The target was the MI domain of pre-mRNA-splicing factor CWC22 homolog from Caenorhabditis elegans.

Target sequence: AFRREVYLTMQSSLDYQEAAHKLLKMKIPDSMQNELCAMLVDCCAQQRTYERFYGMLIERFCRLRLEYQQYFEKLCQDTYSTIHRIDITKLRNLARLIAHLLSTDAIDWKILADMKM

Starting antibody Fv, numbered sequentially along each chain: VH: QVQLVQSGAEVKKPGASVKVSCKASGYTFTDKAIHWVRQAPGQGLEWVGWISTDSGSTFYAQKFRGRVTMTRDTSISTAYMELSRLRSDDTAVYYCARKSDDYENYGFAYWGRGTLVTVSS VL: QAVLTQPPSVSGAPGQRVTISCTGSSSNIGTEFEVHWYQQLPGTAPKLLIYGNDDRPSGVPDRFSGSKSGTSASLAITGLQAEDEADYYCQSADYRLRSLVFGGGTQLTVL

The predicted pose of the binder on its target:
């Protein structure tokens, strides 16, 4: 139910700014905030190709609250550490998402410290 | 009624470690993160980091990474902050704090009374 | 040196209005991050006074108000009373530091 509501909210939005506004108005409980962030990353990964909409939306969330920035950094690290389990289409989408977030300073380059291993 | 009860004052020598506790009551412990904020004598407030009491995930201010460890024990509704390799400038009152039940309110509505940690040789 | 800059002290007579500024930058107050304010009486833990830039928790008198504009925030106290004598801190977050950040504090003296 929660995941469906988030998905429909994003699909009904004209752009990432409207989507962000609608998601914030949903008054999502603290216990569900990490789940919200995970869903945004999942929705980005599940597209046929990378969509700028999700990059911009997630970037905005990183600048709305510190907790969102921290959740997204953790999610990016976890995604990278499990890269061998991700199919090629999702991997490409996630790599572009991470590149966008790094290039805009939405997340910290230090989260990739383990990538050289 | 939400309460955060902290452990008593500690006196430590430089190079030692200290572990401060914060026992929560009056709410479901795993519903809200615990933040740690310190205040050196006569100085302002400084954020140390926070722990998700549900998952145990931690987020530390850069200044404290490598020296601070935050943990929790959900069976006794208690959060802990351990600071290692203590220096004299770590002398401070260490507070635990929790955000409001109102999810639109991101301020720290509940604070422990603080734990004085004194580091002297 | 605090990330958010506050005057070290302010003073006012009973019944007067005082304001306390909180100056930040484009990486903290200049974003959508909210500003919160805390009152700290001597020997006590901080108490939440204003949240979300301008909202008051239950039990805080309406003579306390907050505002945010650009890279700065302000706390206003009207009808100043002796019990308002305390230290006041602003608080926000900074996305470049990846940290919650506080102002250096302002000591309010009621004359």
């Amino acid at each position: 139910a929660f995941r469906r509501e988030v998905y429909l909210t994003m699909q009904s939005s004209l752009d990432y700014q409207e989507a962000a506004h609608k998601l914030l108005k949903m008054k999502i409980p603290d216990s569900m905030q990490n789940e919200l962030c995970a869903m945004l990353v999942d929705c980005c990964a599940q597209q046929r190709t990378y969509e700028r909409f999700y990059g911009m939306l997630i970037e905005r969330f990183c600048r709305l609250r510190l907790e969102y920035q921290q959740y997204f950094e953790k999610l990016c690290q976890d995604t990278y550490s499990t890269i061998h389990r991700i199919d090629i289409t999702k991997l490409r989408n996630l790599a572009r998402l991470i590149a966008h977030l790094l290039s805009t300073d939405a997340i910290d380059w230090k989260i990739l410290a383990d990538m050289k291993m | 009624q939400v309460q955060l009860v902290q452990s008593g004052a500690e006196v430590k020598k430089p190079g030692a470690s200290v572990k401060v506790s914060c026992k929560a009551s009056g709410y479901t412990f795993t519903d809200k993160a615990i933040h740690w904020v310190r205040q050196a004598p006569g100085q302002g407030l400084e954020w140390v980091g926070w722990i998700s009491t549900d998952s145990g995930s931690t987020f530390y201010a850069q200044k404290f990474r490598g020296r601070v460890t935050m943990t929790r024990d959900t069976s006794i509704s208690t959060a802990y902050m351990e600071l290692s390799r203590l220096r004299s400038d770590d002398t401070a009152v260490y507070y635990c704090a929790r955000k409001s039940d109102d999810y639109e309110n991101y301020g720290f509505a509940y604070w422990g009374r603080g734990t004085l940690v004194t580091v002297s040789s | 040196q605090a990330v958010l800059t506050q005057p070290p002290s302010v003073s006012g007579a009973p019944g007067q209005r005082v304001t306390i500024s909180c100056t930040g930058s484009s990486s903290n107050i200049g974003t959508e991050f909210e500003v919160h304010w805390y009152q700290q009486l001597p020997g006590t833990a901080p108490k939440l006074l204003i949240y979300g830039n301008d909202d008051r928790p239950s039990g805080v008198p309406d003579r306390f108000s907050g505002s945010k504009s650009g890279t700065s925030a302000s706390l206003a106290i009207t009808g100043l009373q002796a019990e308002d004598e305390a230290d006041y801190y602003c608080q926000s977050a900074d996305y470049r530091l990846r940290s919650l950040v506080f102002g250096g504090g302002t000591q309010l003296t009621v004359l």

All structures and binding outcomes here were predicted by computation, and none was measured in an assay.

The VH K32Y/Y106T and VL R96K/R98S change was predicted to be about neutral for binding. Salt bridges from VH K32, VL R96 and VL R98 to target D30, D105, E73 and D108 disappeared, and VH T106 lay against target R65 without the tyrosine's hydrogen bond. New hydrogen bonds, including those from VL S98 to target Q70 and E73, may have compensated. The starting design remained the parent.

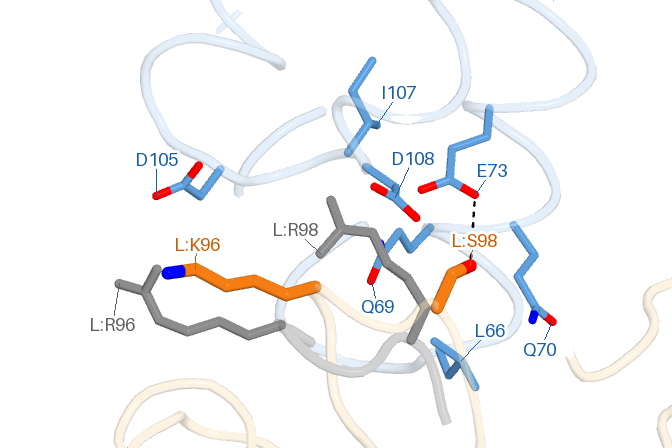
VL R98S/R96K near target Q70, E73, D105 and D108, with old side chains gray, new ones orange and target residues blue. Each close-up shows one of several predicted models, with close polar atoms joined by dashes; some don't hold up in repeat predictions, and the text doesn't count them.

With VL F33L/S99D, the binder's predicted hold on the target loosened sharply. VL F33 had rested against target R63 through L66, while VL S99 only grazed L66. The variant could not be placed reliably, so the loss of the broad aromatic surface was only a plausible cause.

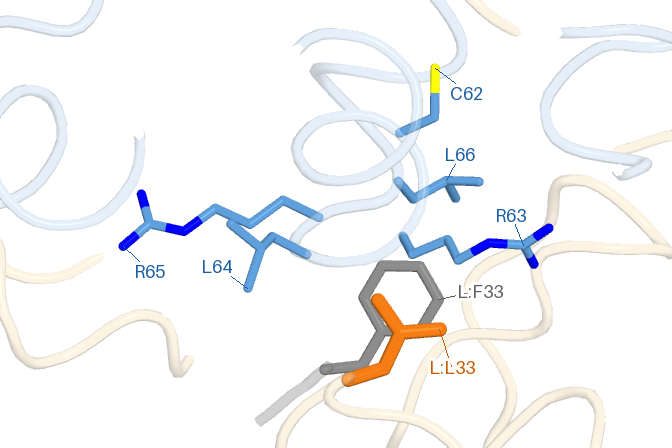
VL F33L beside target residues C62 through L66.

When the binder carried VH D31A/E104D and VL R98L, its predicted affinity fell steeply, and no dependable binding geometry emerged. The VH positions had made little contact, whereas VL R98 had paired with target E73 and D108. Serine had been tolerated there, so leucine may have suited that polar patch poorly, though the VH mutations could also have been responsible.

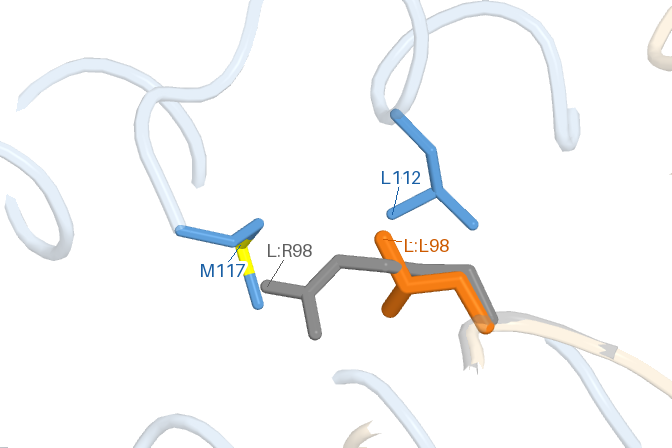
VL R98L with target L112 and M117, the parent superimposed on the variant's pose.

The VH K32R and VL F33Y/A93Y/L100I change was predicted to hurt binding badly. In the parent, VL F33, A93 and L100 all bordered target L66, and VH K32 paired with target D30. Added bulk around L66 might have caused crowding, but the modelled complex was too uncertain to confirm this.

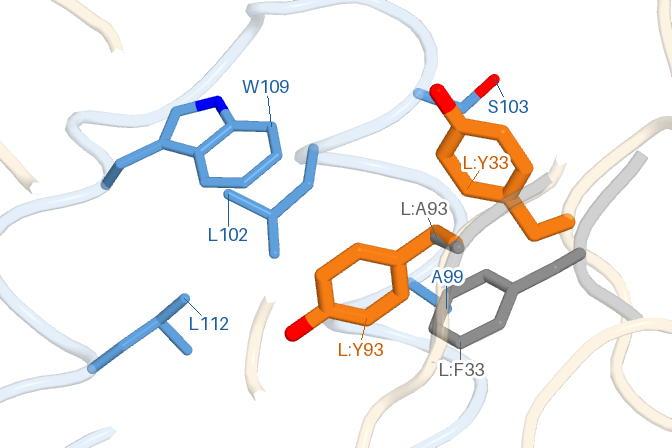
VL F33Y/A93Y with target L102, W109 and L112, the parent overlaid on the variant's pose.

With VH K99S and VL Y95R, the modelled hold tightened, and this variant became the parent. VL Y95 had leaned on target R63. The arginine kept the backbone hydrogen bond to target Q69 and reached target D105, forming a salt bridge and bonding to its backbone, while VL R96 gained a bridge to target D108. These gains apparently outweighed the like charge of R63 nearby and the lost bridge from VH K99 to target E67.

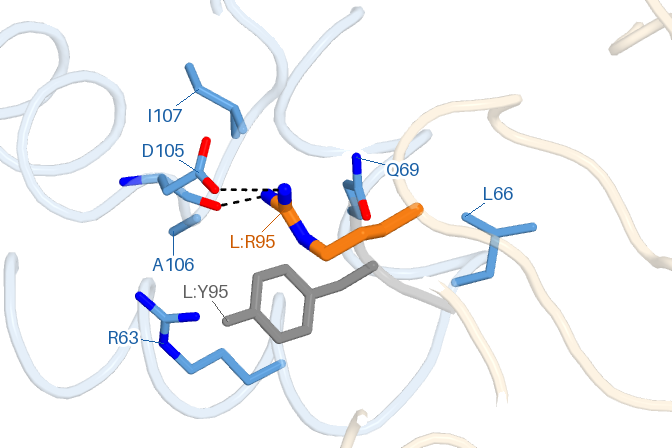
VL Y95R among target R63, Q69 and D105.

Once the binder carried VH D31H/S52I and VL F33V, its computed affinity dropped far below the parent's. The VH residues had only brushed target D30, S31 and Y71, so suspicion fell again on removing the VL F33 ring from target R63 through L66. No trustworthy pose was available to check that reading.

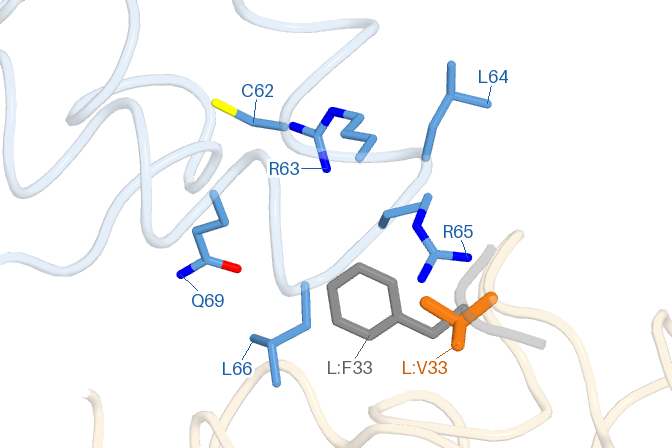
VL F33V alongside target R63 through L66 and Q69.

The VH S99G and VL R98Y change hurt predicted binding. VH G99 lost a faint contact with target D30. VL Y98 lay against target Q70, E73 and K110, but offered E73 a hydrogen bond in place of a salt bridge. VL R96 also lost its bridges to target D105 and D108, suggesting that the loop fitted the acidic patch less well.

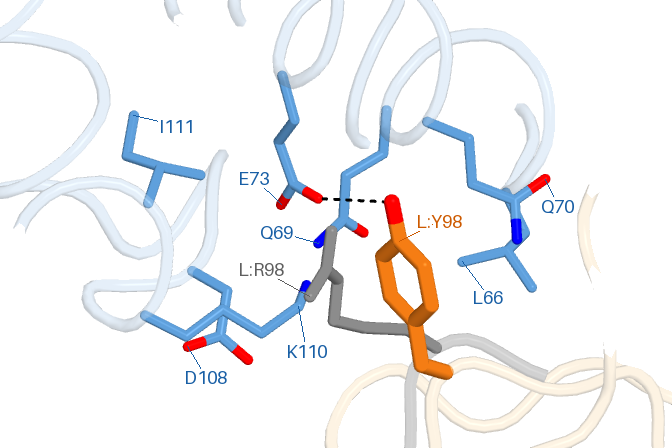
VL R98Y near target Q70, E73, D108 and K110.

With VL E32D/F33L/R95K/L97T, the predicted hold became much looser, and the binder's placement was uncertain. Although the mutations looked mostly conservative, they shortened the side chains by which VL E32 reached target R60, VL F33 covered target R63 through L66, and VL R95 engaged target D105. VL L97 had made no consistent contact.

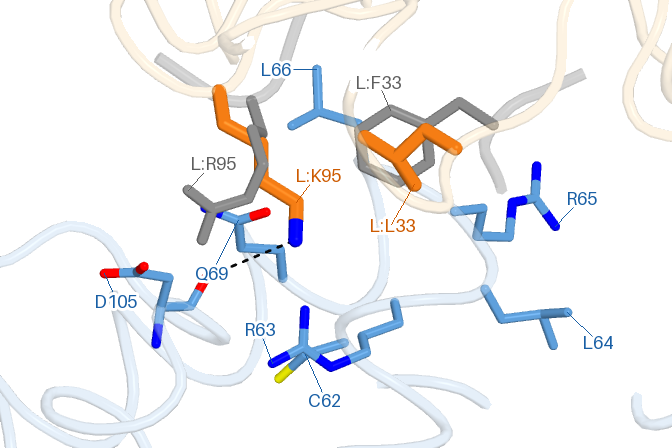
VL R95K/F33L with target R63 through L66, Q69 and D105.

When the binder carried VH D31N and VL L100D, its expected affinity held roughly steady, and the parent was retained. VH N31 turned a glancing contact with target D30 and S31 into hydrogen bonds, largely through the backbone. VL D100 replaced a light touch on target L66 with a like charge near target E67, and bridges to target R60 and D108 were lost elsewhere. The effects may have cancelled.

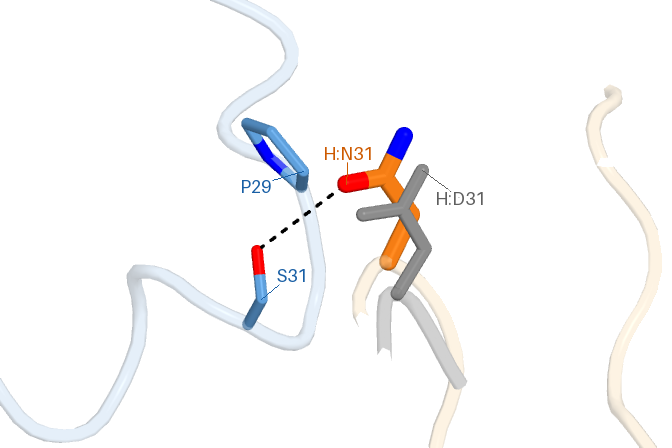
VH D31N next to target P29 and S31.

The VH S52N/D54N/S57E change was predicted to help binding and was carried forward. The serines had scarcely reached target Y71 and K74. VH N52 now hydrogen-bonded to Y71, and VH E57 bonded to target N34 while lying along K74. VH N54 preserved the contact with target S31. Longer polar side chains seemed to close a gap, although no mutation was tested alone.

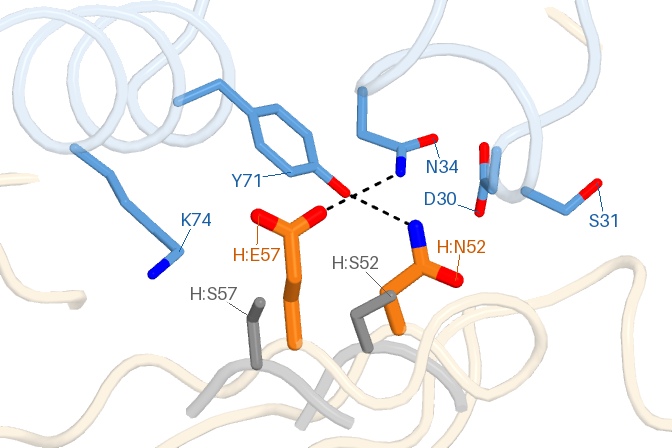
VH S57E/S52N near target N34, Y71 and K74.

With VH D31T/N52K/F59G and VL R96N, the computed hold slackened greatly, leaving no credible pose. VH D31 had been marginal, but VH N52 had bonded to target Y71, VH F59 had covered target Q70, Y71 and K74, and VL R96 had paired with target D105. Disturbing these together probably removed too much support.

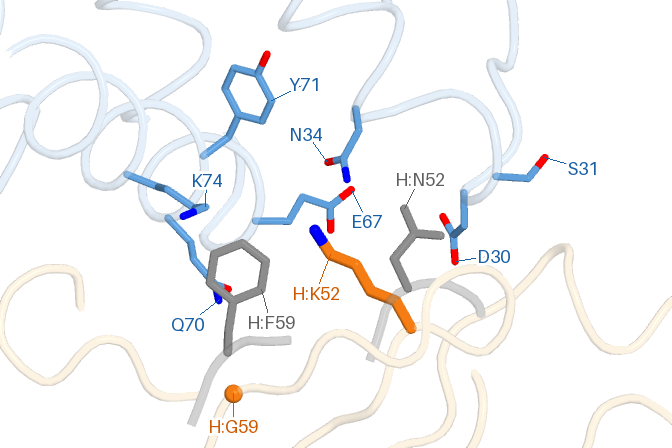
VH N52K/F59G with target N34, Q70, Y71 and K74.

Once the binder carried VH K32S/A33L and VL R98S/S99T, its predicted affinity rose, making this variant the parent. VH S32 gave up the salt bridge to target D30, but the larger VH L33 settled against that residue, and VH D31 gained contacts with target P29 and S31. VL S98 hydrogen-bonded to target Q70 and gave up the bridge to target E73, while VL T99 stayed peripheral. A closer fit around D30 may have been worth more than the charge pairs.

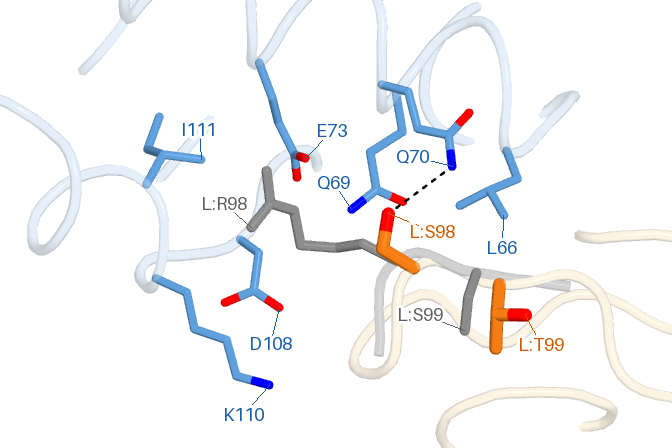
VL R98S/S99T beside target L66, Q70 and E73.

The VH T30H/D31Q and VL L100R change was computed to hurt binding. The VH contacts with target P29 through S31 survived, as suited interactions made mainly by backbone. VL R100 pressed closer to target L66 than leucine had and bridged to target E67, but sat near the positive target R65. That repulsion, or the accompanying loss of the VL R95 contacts with target D105, could have explained the decline.

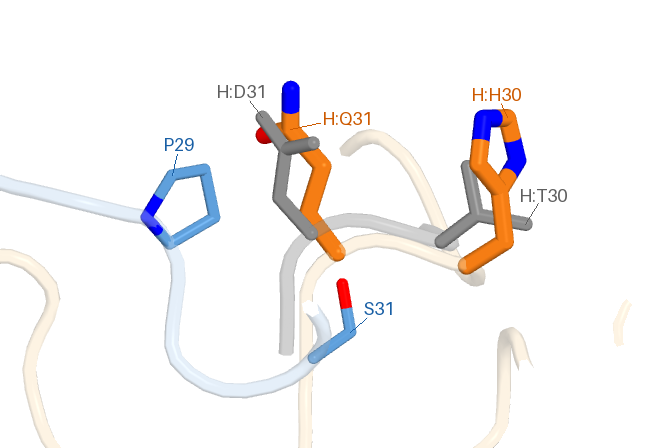
VH D31Q/T30H alongside target P29 and S31.

With VH W50V/E104V, the predicted hold loosened. VH W50 had spanned target E67 and Y71 and hydrogen-bonded to target Q70, all of which the small valine failed to do. VH V104 traded a slight touch on target L24 for contacts with target R65 and Y68, apparently too little to replace the indole.

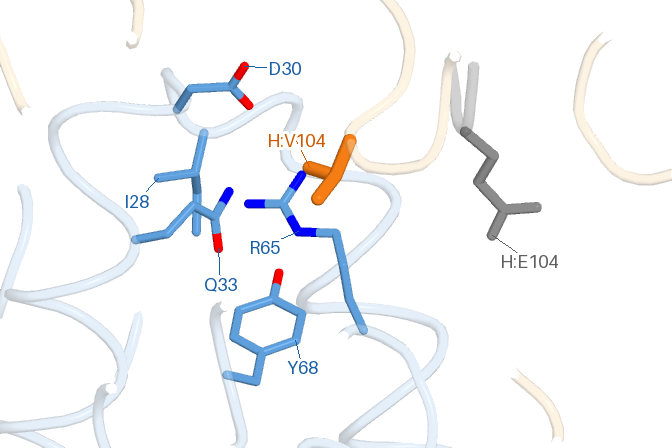
VH E104V with target R65 and Y68, the parent superimposed on the variant's pose.

The best design therefore carried VH K32S/A33L/S52N/D54N/S57E/K99S and VL Y95R/R98S/S99T, and was predicted to bind far better than the start.

Final sequence: VH: QVQLVQSGAEVKKPGASVKVSCKASGYTFTDSLIHWVRQAPGQGLEWVGWINTNSGETFYAQKFRGRVTMTRDTSISTAYMELSRLRSDDTAVYYCARSSDDYENYGFAYWGRGTLVTVSS VL: QAVLTQPPSVSGAPGQRVTISCTGSSSNIGTEFEVHWYQQLPGTAPKLLIYGNDDRPSGVPDRFSGSKSGTSASLAITGLQAEDEADYYCQSADRRLSTLVFGGGTQLTVL

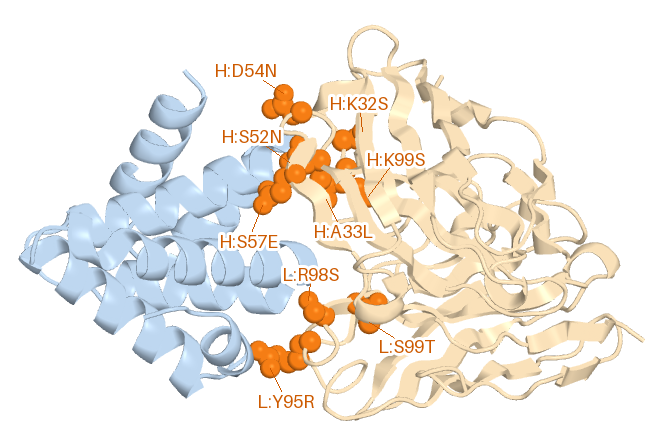
The whole final complex, with the target pale blue, the binder pale orange and side chains that differ from the start as orange spheres.

The predictions favored an aromatic core, with VL F33 across target R63 through L66, and VH W50 and F59 around target E67, Q70 and Y71. VH Y103 and Y106 added packing at target L24, K25, L64 and R65. Beside that core, they favored arginines at VL 95 and 96 facing target D105 and D108. Around target P29 through S31, the preferred design combined leucine at VH 33, backbone bonds from VH 30 and 31, and neutral polar side chains at VH 52 and 99, which in the final model bonded to target S31 and D30 respectively.

The predictions argued against replacing VL F33, shrinking VH W50 or F59, or putting leucine or tyrosine at VL 98, where arginine and serine were both accommodated. Each warning rested on variants with several mutations. Salt bridges alone were a poor guide, since designs could shed some and improve, or gain others and decline.